The target is YjaB, a putative N-acetyltransferase from Limimaricola, or possibly one domain of it. The starting design is an 83-residue minibinder. All structures here are computed, and each effect described rests on a model's assessment of the interface, not on a measurement.

Target sequence: MTGPLKVETIPEAAIIPLASLWHDGWHEAHDHLVPSYDAATRSRGRFADRLRREHPSGRMVRLEDRPVGLCLTSGAEISQLFVDVTARRLGVGRVLLADVERHIALSGHDEASLTVVQGNDQARGFYERHGWRRDGLTTIEIKHGSRSAVLYLWRFAKTVMC

Starting design: MSSSSEVLSALDRAPLSALRDFFDISDSVIATALERAKQFPPEGDYRFELEDEEDDDISYIVDIRSRVDEDGDRRITIEFERR

Computed backbone of the complex, before any changes:
Amino acid sequence: MTGPLKVETIPEAAIIPLASLWHDGWHEAHDHLVPSYDAATRSRGRFADRLRREHPSGRMVRLEDRPVGLCLTSGAEISQLFVDVTARRLGVGRVLLADVERHIALSGHDEASLTVVQGNDQARGFYERHGWRRDGLTTIEIKHGSRSAVLYLWRFAKTVMC
Amino acid sequence: MSSSSEVLSALDRAPLSALRDFFDISDSVIATALERAKQFPPEGDYRFELEDEEDDDISYIVDIRSRVDEDGDRRITIEFERR
């Protein structure tokens, strides 16, 4: 028996479950390329540390008392939007996205933004289906010693309602 | 064949492991530098030190140059120097 999806501020009690969810979802998305992180427990600790700093402004969704989605923002930018794979097709992403758009508008911003690495077609499709538009490109060149690499980020934006 | 679709921020889906392997710099250092580069004002030069979260003996001087070109697109250079 499932009630409507409810978006809420991340309580302190949800930090550890969300950190584990975030860490495990990241590994699943990169499981064939991710080295064996012998620091896997430390990696969950890093996510937990970030959530301890940011949870009062963060948002989450539960499915039967289990956290299944989170969203973090920085000003008018969505910095994290993550949905557990086991909650796919239940509308968690859509509900989180609508909630964060409203919160950004209520904070006094006329426009919300985010970036998507070029080639991440899943994220691009999701945001485009929800009315976000591509309106810029950021090119990042990374250098260390004699090595250089270039990363391209699409900027997405949406006018948000007050 | 599981349903593995998730909506993630761009940086959560970045090829951080490939960048780690290519530069021999930990994921956390690269990710932090990328986050700060996005948060700094789009015109400017920024310099700071980052410690490796897994090894306190390893740190980097990070130089970031951020510019907006004639088309309004942002161009960022991030340079790491091992201390």

The binder's third strand lies along the target's Leu137 to Lys143, with backbone hydrogen bonds from Arg74, Ile76, Ile78 and Phe80. From the binder's first helix, Phe22 and Phe23 rest against the target's stretch from Ile142 to Ala149. Three salt bridges join binder to target: Glu35 to Arg50, Lys38 to Glu77, and Glu53 to Arg46. Each step makes replacements in the baseline, the best design so far.

## Step 1: positions 8, 60 and 78

With alanine in place of Leu8, arginine in place of Tyr60 and tryptophan in place of Ile78, predicted binding is far lower. The model cannot place this variant reliably. Leu8 and Tyr60 have little contact to lose, whereas Ile78 sits in the paired strand against the target's Ile140. A bulky indole may not fit there, though the three replacements cannot be separated.

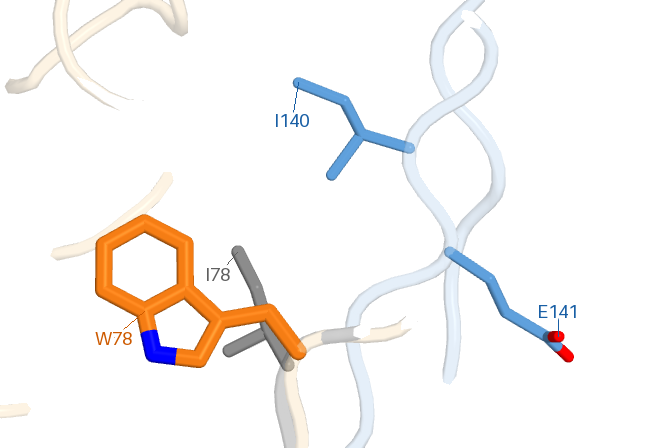
Tryptophan in place of Ile78 near the target's Ile140 and Glu141, with the old side chain gray, the new one orange and target residues blue. The close-ups each come from a single predicted structure, whose polar contacts are dashed; the discussion ignores those that don't recur across predictions.

## Step 2: positions 53, 73 and 81

The variant with valine in place of Glu53, asparagine in place of Asp73 and glutamine in place of Glu81 is predicted to perform on par with the baseline. Val53 still meets the target's Arg46 but cannot form the salt bridge. Asn73 stays against the target's Leu137 without the hydrogen bond, and position 81 remains peripheral. Both lost bonds seem dispensable, although a new one, from the repositioned binder's Arg13 to the target's Gly25, may compensate.

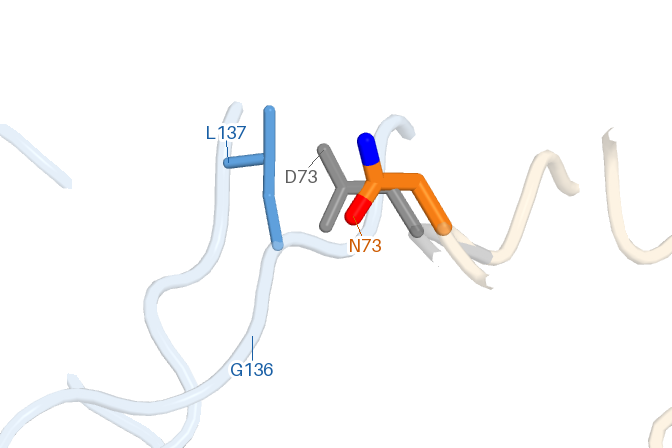
Asparagine in place of Asp73, with the target's Gly136 and Leu137.

## Step 3: positions 3, 23 and 35

With leucine in place of Ser3, methionine in place of Phe23 and arginine in place of Glu35, computed affinity declines. Leu3 reaches the target's Phe126, but Met23 keeps none of the ring's broad contact from Ile142 to Ala149. Arg35 gives up the salt bridge to the target's Arg50. A flexible methionine probably substitutes poorly for a flat ring, though the charge reversal may also contribute.

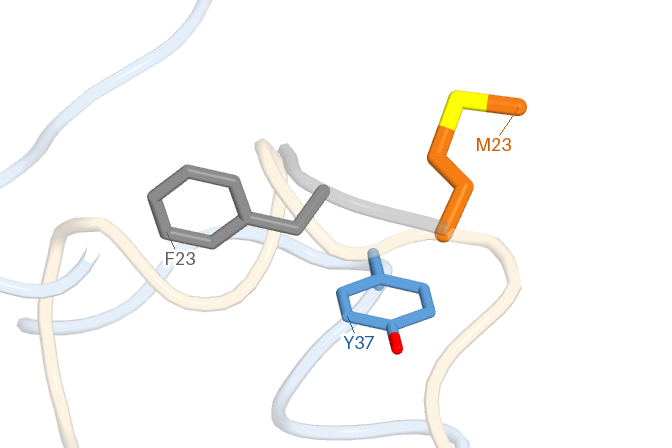
Methionine in place of Phe23 with the target's Tyr37, the old binder overlaid on the new pose.

## Step 4: positions 6, 9 and 38

Isoleucine in place of Glu6, glycine in place of Ser9 and leucine in place of Lys38 have a roughly neutral predicted effect. Positions 6 and 9, in the binder's N-terminal loop, hardly engage the target before or after. Leu38, in the second helix, loses lysine's salt bridge to the target's Glu77 and hydrogen bond to Thr115, suggesting that neither is essential here.

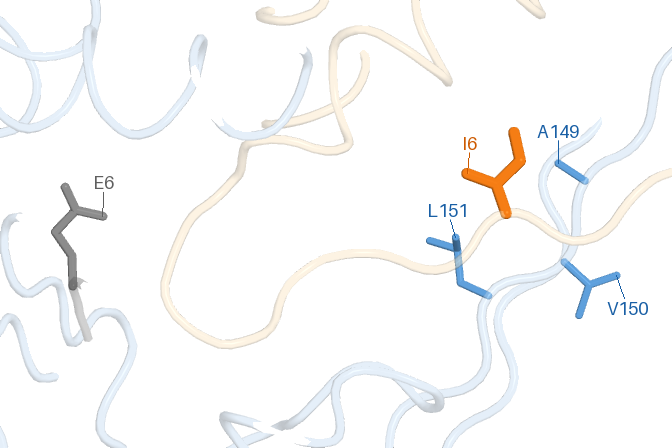
Isoleucine in place of Glu6 with the target's Ala149, Val150 and Leu151, the old binder overlaid on the new pose.

## Step 5: positions 6, 73 and 76

Methionine in place of Glu6, leucine in place of Asp73 and histidine in place of Ile76 are predicted to weaken binding greatly. No dependable complex emerges. Ile76 normally lies against the target's Thr138 and Ile140, and a polar ring may disturb both that packing and the strand pairing. Leucine at 73 could also be responsible, since the tolerated asparagine is much closer in shape to aspartate.

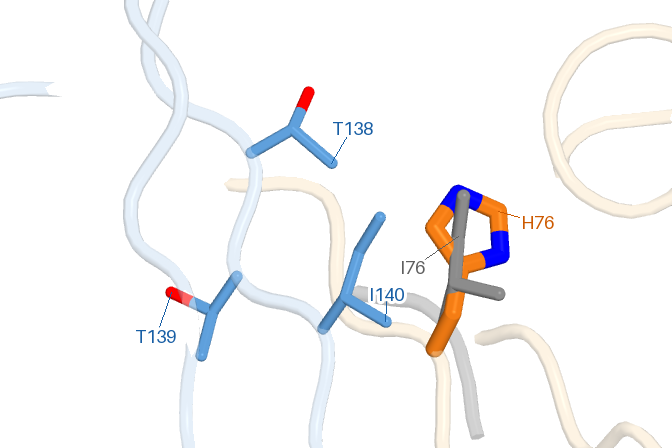
Histidine in place of Ile76, with the target's Thr138, Thr139 and Ile140.

## Step 6: positions 2, 35 and 77

Arginine in place of Ser2, arginine in place of Glu35 and valine in place of Thr77 yield a binder modelled as about equivalent to the baseline. Arg2 only grazes the target's Trp26, while Val77, shaped like threonine, keeps the contact with its Lys143. Arg35 again forfeits the salt bridge, this time at no evident cost, which points toward Met23 as the liability in step 3.

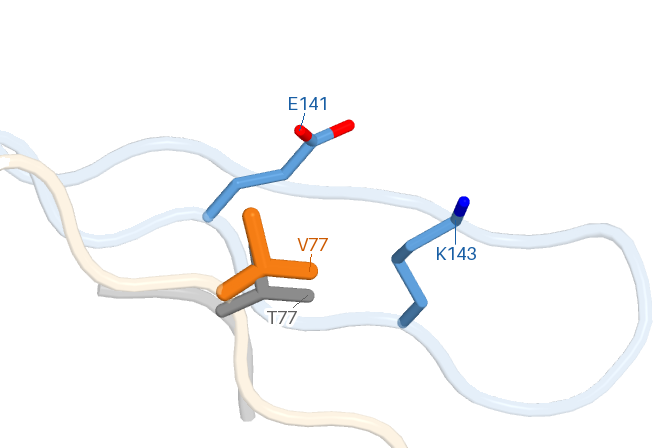
Valine in place of Thr77, with the target's Glu141 and Lys143.

## Step 7: positions 8, 28 and 56

With phenylalanine in place of Leu8, leucine in place of Ser28 and proline in place of Asp56, predicted binding is higher. None of the old residues holds a steady contact. Phe8 now nestles among the target's Leu81, Ala123, Phe126 and Tyr127, and its backbone bonds to Leu81 and Tyr127. Leu28, in the second helix, meets the target's Trp26, Ser43, Arg46 and Phe47, while Pro56 stays clear.

The binder also resettles, bonding its Ala10 and Asp12 to the target's Val117 and Asn120 and bringing its Leu16 against His30. Covering two aromatic patches with hydrophobic side chains plausibly explains the gain, though their shares are unknown. All three replacements enter the baseline.

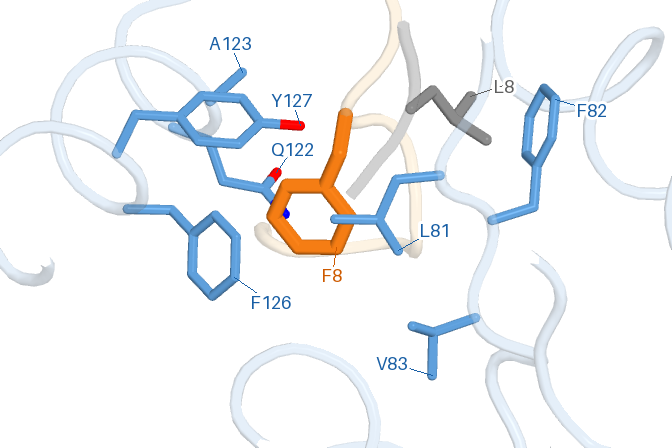
Phenylalanine in place of Leu8, with target residues including Leu81, Ala123, Phe126 and Tyr127.

## Step 8: positions 22, 25 and 77

The variant with glutamate in place of Phe22, histidine in place of Ile25 and histidine in place of Thr77 is predicted to perform far worse than the baseline. Glu22 bonds to the target's Arg147 through its backbone but loses the ring's packing along Arg147 to Ala149. His25 leaves the target's His144, and His77 moves from Lys143 to Glu141. The binder's Phe8 also parts from Leu81 and Ala123, so local losses may unsettle the whole binder.

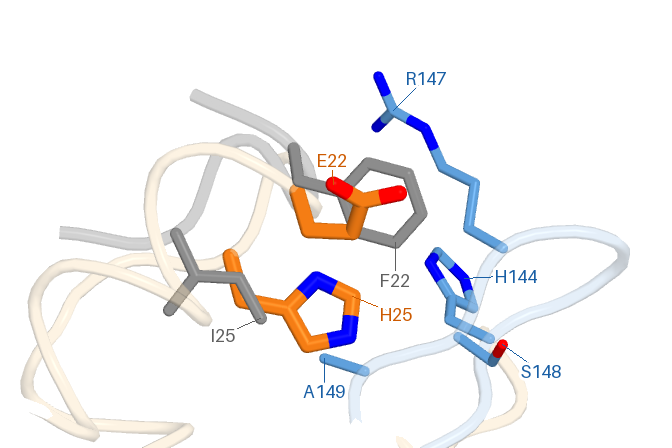
Glutamate in place of Phe22 and histidine in place of Ile25, with the target's His144 and Arg147 to Ala149.

## Step 9: positions 8, 16 and 31

With tyrosine in place of Phe8, glutamine in place of Leu16 and arginine in place of Ala31, computed affinity falls sharply. Tyr8 keeps the backbone bond to the target's Leu81 but leaves Ala123 and Tyr127, perhaps because its hydroxyl is hard to bury. Gln16 loses the target's Trp26 and His30. Arg31 also abandons Trp26 and brings a positive charge near the target's Arg50. Any of the three could be costly.

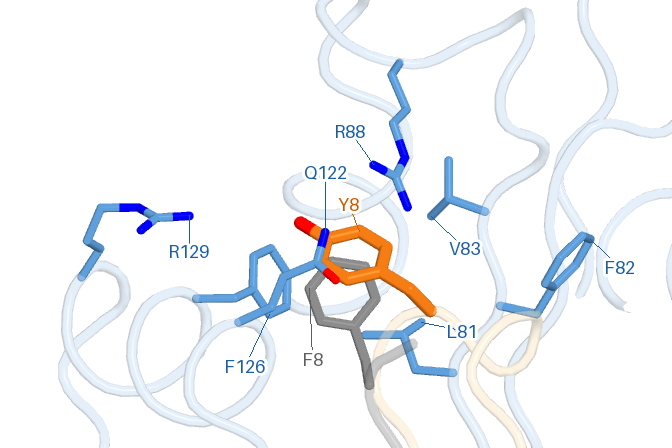
Tyrosine in place of Phe8, with target residues including Leu81, Val83, Gln122 and Phe126.

## Step 10: positions 6, 23 and 75

Lysine in place of Glu6, glutamate in place of Phe23 and asparagine in place of Arg75 have a strongly unfavorable predicted effect. Lys6 loses the backbone pairing that Glu6 now makes with the target's Val83, and position 75 stays marginal. Charged Glu23 leaves the surface that phenylalanine covers. The binder's Phe22 moves onto the target's Ile142 to His144, but apparently cannot make up the loss.

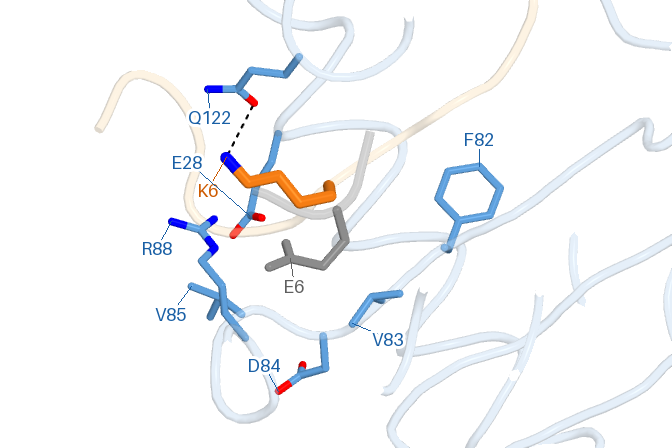
Lysine in place of Glu6, with target residues including Phe82, Val83, Arg88 and Gln122.

## Step 11: positions 6, 7 and 28

Leucine in place of Glu6, asparagine in place of Val7 and serine in place of Leu28 are predicted to weaken binding. Leu6 and Asn7 detach from the target's Val83 and Ala29, respectively. Ser28 retains only Arg46, probably being too small to span the target's Trp26 and Phe47. This fits a role for Leu28, but the loop replacements confound the reversion.

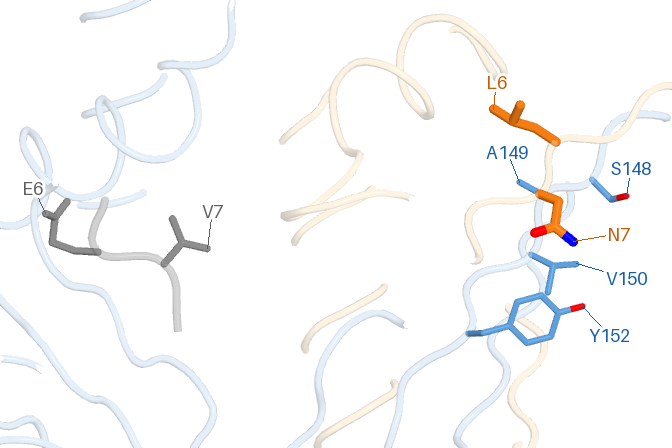
Leucine in place of Glu6 and asparagine in place of Val7 with the target's Ser148 to Val150 and Tyr152, the old binder overlaid on the new pose.

## Step 12: positions 5, 10 and 16

Proline in place of Ser5, leucine in place of Ala10 and arginine in place of Leu16 yield a much looser binder in the model. Position 5 has little contact either way. Leu10 loses alanine's backbone bonds to the target's Thr115 and Val117, suggesting that a larger side chain prevents close approach. Arg16 keeps the target's Trp26 but not His30.

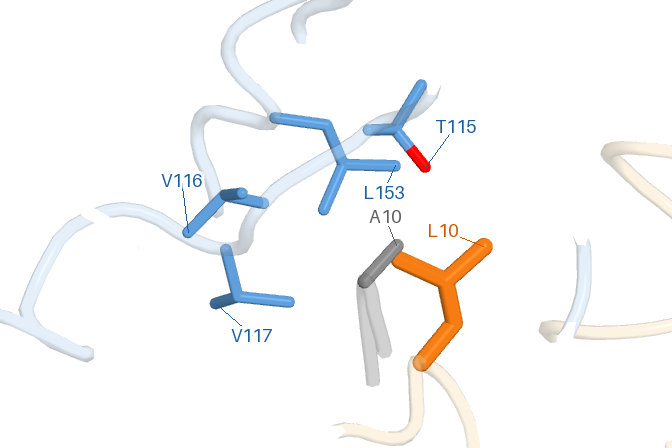
Leucine in place of Ala10, with the target's Thr115, Val116, Val117 and Leu153.

## Step 13: positions 16, 19 and 65

With valine in place of Leu16, alanine in place of Leu19 and serine in place of Arg65, predicted binding is far lower. The shortened first-helix side chains no longer reach the target: position 16 loses Trp26 and His30, and position 19 loses Ile142. The binder's Phe8 slips from Leu81 too. Ser65 removes a like charge near the target's Lys143, but any relief seems outweighed by the lost packing.

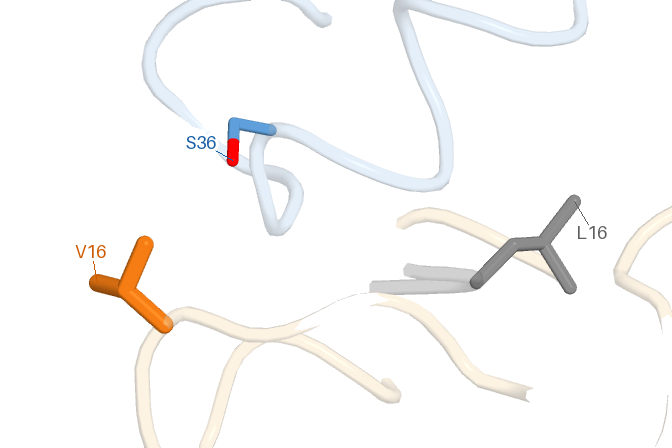
Valine in place of Leu16 with the target's Ser36, the old binder overlaid on the new pose.

## Step 14: positions 22, 71 and 78

The variant with histidine in place of Phe22, asparagine in place of Asp71 and valine in place of Ile78 is predicted to perform better than the baseline. His22 keeps a ring against the target's Arg147, unlike the earlier glutamate, and hydrogen bonds with Arg147 and the backbone of Ser148. Val78 gives up the target's Ile140 but preserves the pairing with Glu141 and Lys143, as suits a compact, strand-favoring residue. Asn71 makes no lasting contact.

Elsewhere, the binder's Ser5 and Thr32 gain the target's Phe82 and Arg46, while its Leu34 loses Ile140 and Leu151. These trades do not single out a cause. All three replacements are carried forward.

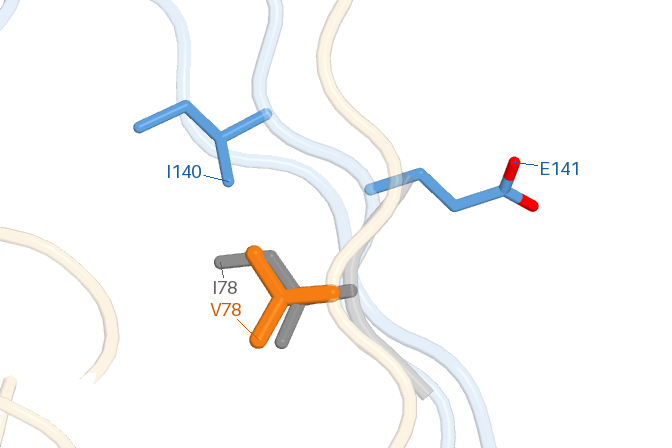
Valine in place of Ile78, with the target's Ile140 and Glu141.

## Step 15: positions 3, 28 and 75

With alanine in place of Ser3, glutamine in place of Leu28 and glutamate in place of Arg75, computed affinity declines steeply. Positions 3 and 75 are at the fringe of the interface. Gln28 loses all of leucine's contacts around the target's Trp26 and Phe47, and the binder's Ser5 and Glu6 let go of Phe82, Val83 and Val85. As with serine, a polar side chain seems ill suited to position 28.

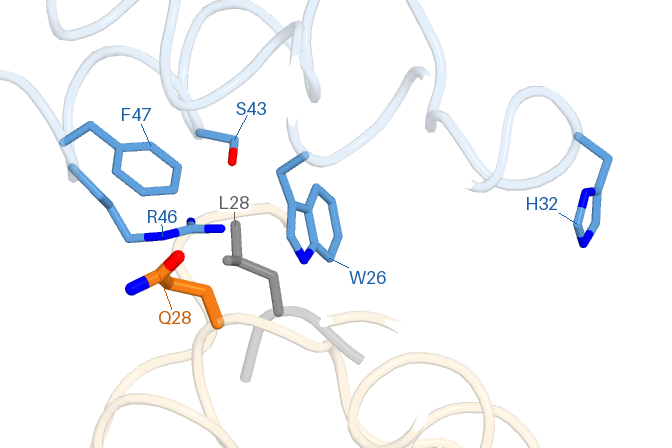
Glutamine in place of Leu28, with target residues including Trp26, Ser43, Arg46 and Phe47.

## Step 16: positions 23, 80 and 82

Tryptophan in place of Phe23, serine in place of Phe80 and tyrosine in place of Arg82 have a strongly unfavorable predicted effect. Trp23 retains only the target's His144 and Arg147, so a larger ring does not appear to fit better. Ser80 keeps its backbone bonds and adds a hydrogen bond to the target's His144, but loses the packing against Ile142 and His144. Position 82 remains peripheral.

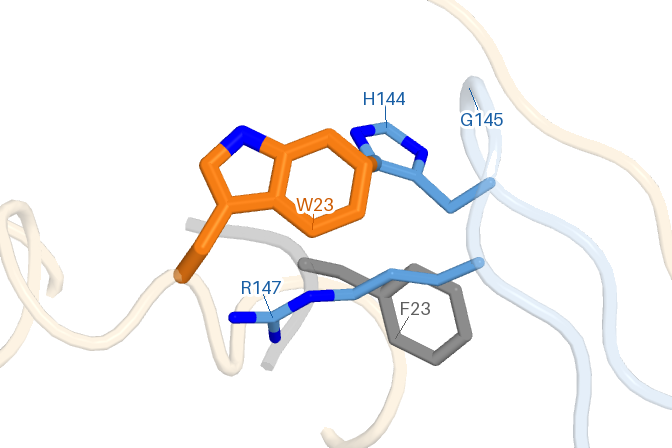
Tryptophan in place of Phe23 with the target's His144, Gly145 and Arg147, the old binder overlaid on the new pose.

## What the predictions favor

The best design comes from step 14 and differs from the start by Phe8, His22, Leu28, Pro56, Asn71 and Val78. It is predicted to bind far better, with a confidently modelled interface.

Final design: MSSSSEVFSALDRAPLSALRDHFDISDLVIATALERAKQFPPEGDYRFELEDEEDPDISYIVDIRSRVDENGDRRITVEFERR

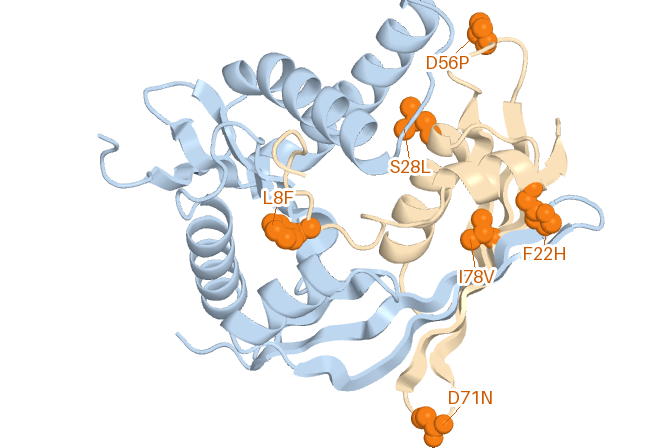
The final complex, with the target pale blue, the binder pale orange and side chains that differ from the start as orange spheres.

Because replacements come in threes, each preference is an inference. The predictions favor a binder strand paired along the target's Leu137 to Lys143, with branched hydrophobic residues at 76 and 78. Around the target's Ile142 to Ala149, they favor phenylalanine at binder positions 23 and 80, leucine at 19 and a ring such as histidine at 22.

The target's Leu81, Phe126 and Tyr127 suit phenylalanine at 8, in a loop secured by backbone bonds, with a small residue at 10. The region around the target's Trp26, His30 and Phe47 suits leucines at 16 and 28.

The starting salt bridges appear more expendable than this packing. The predictions argue against polar, charged or shortened side chains at the hydrophobic anchors, extra bulk at 10, 23 or 78, and a positive charge at 31 near the target's Arg50.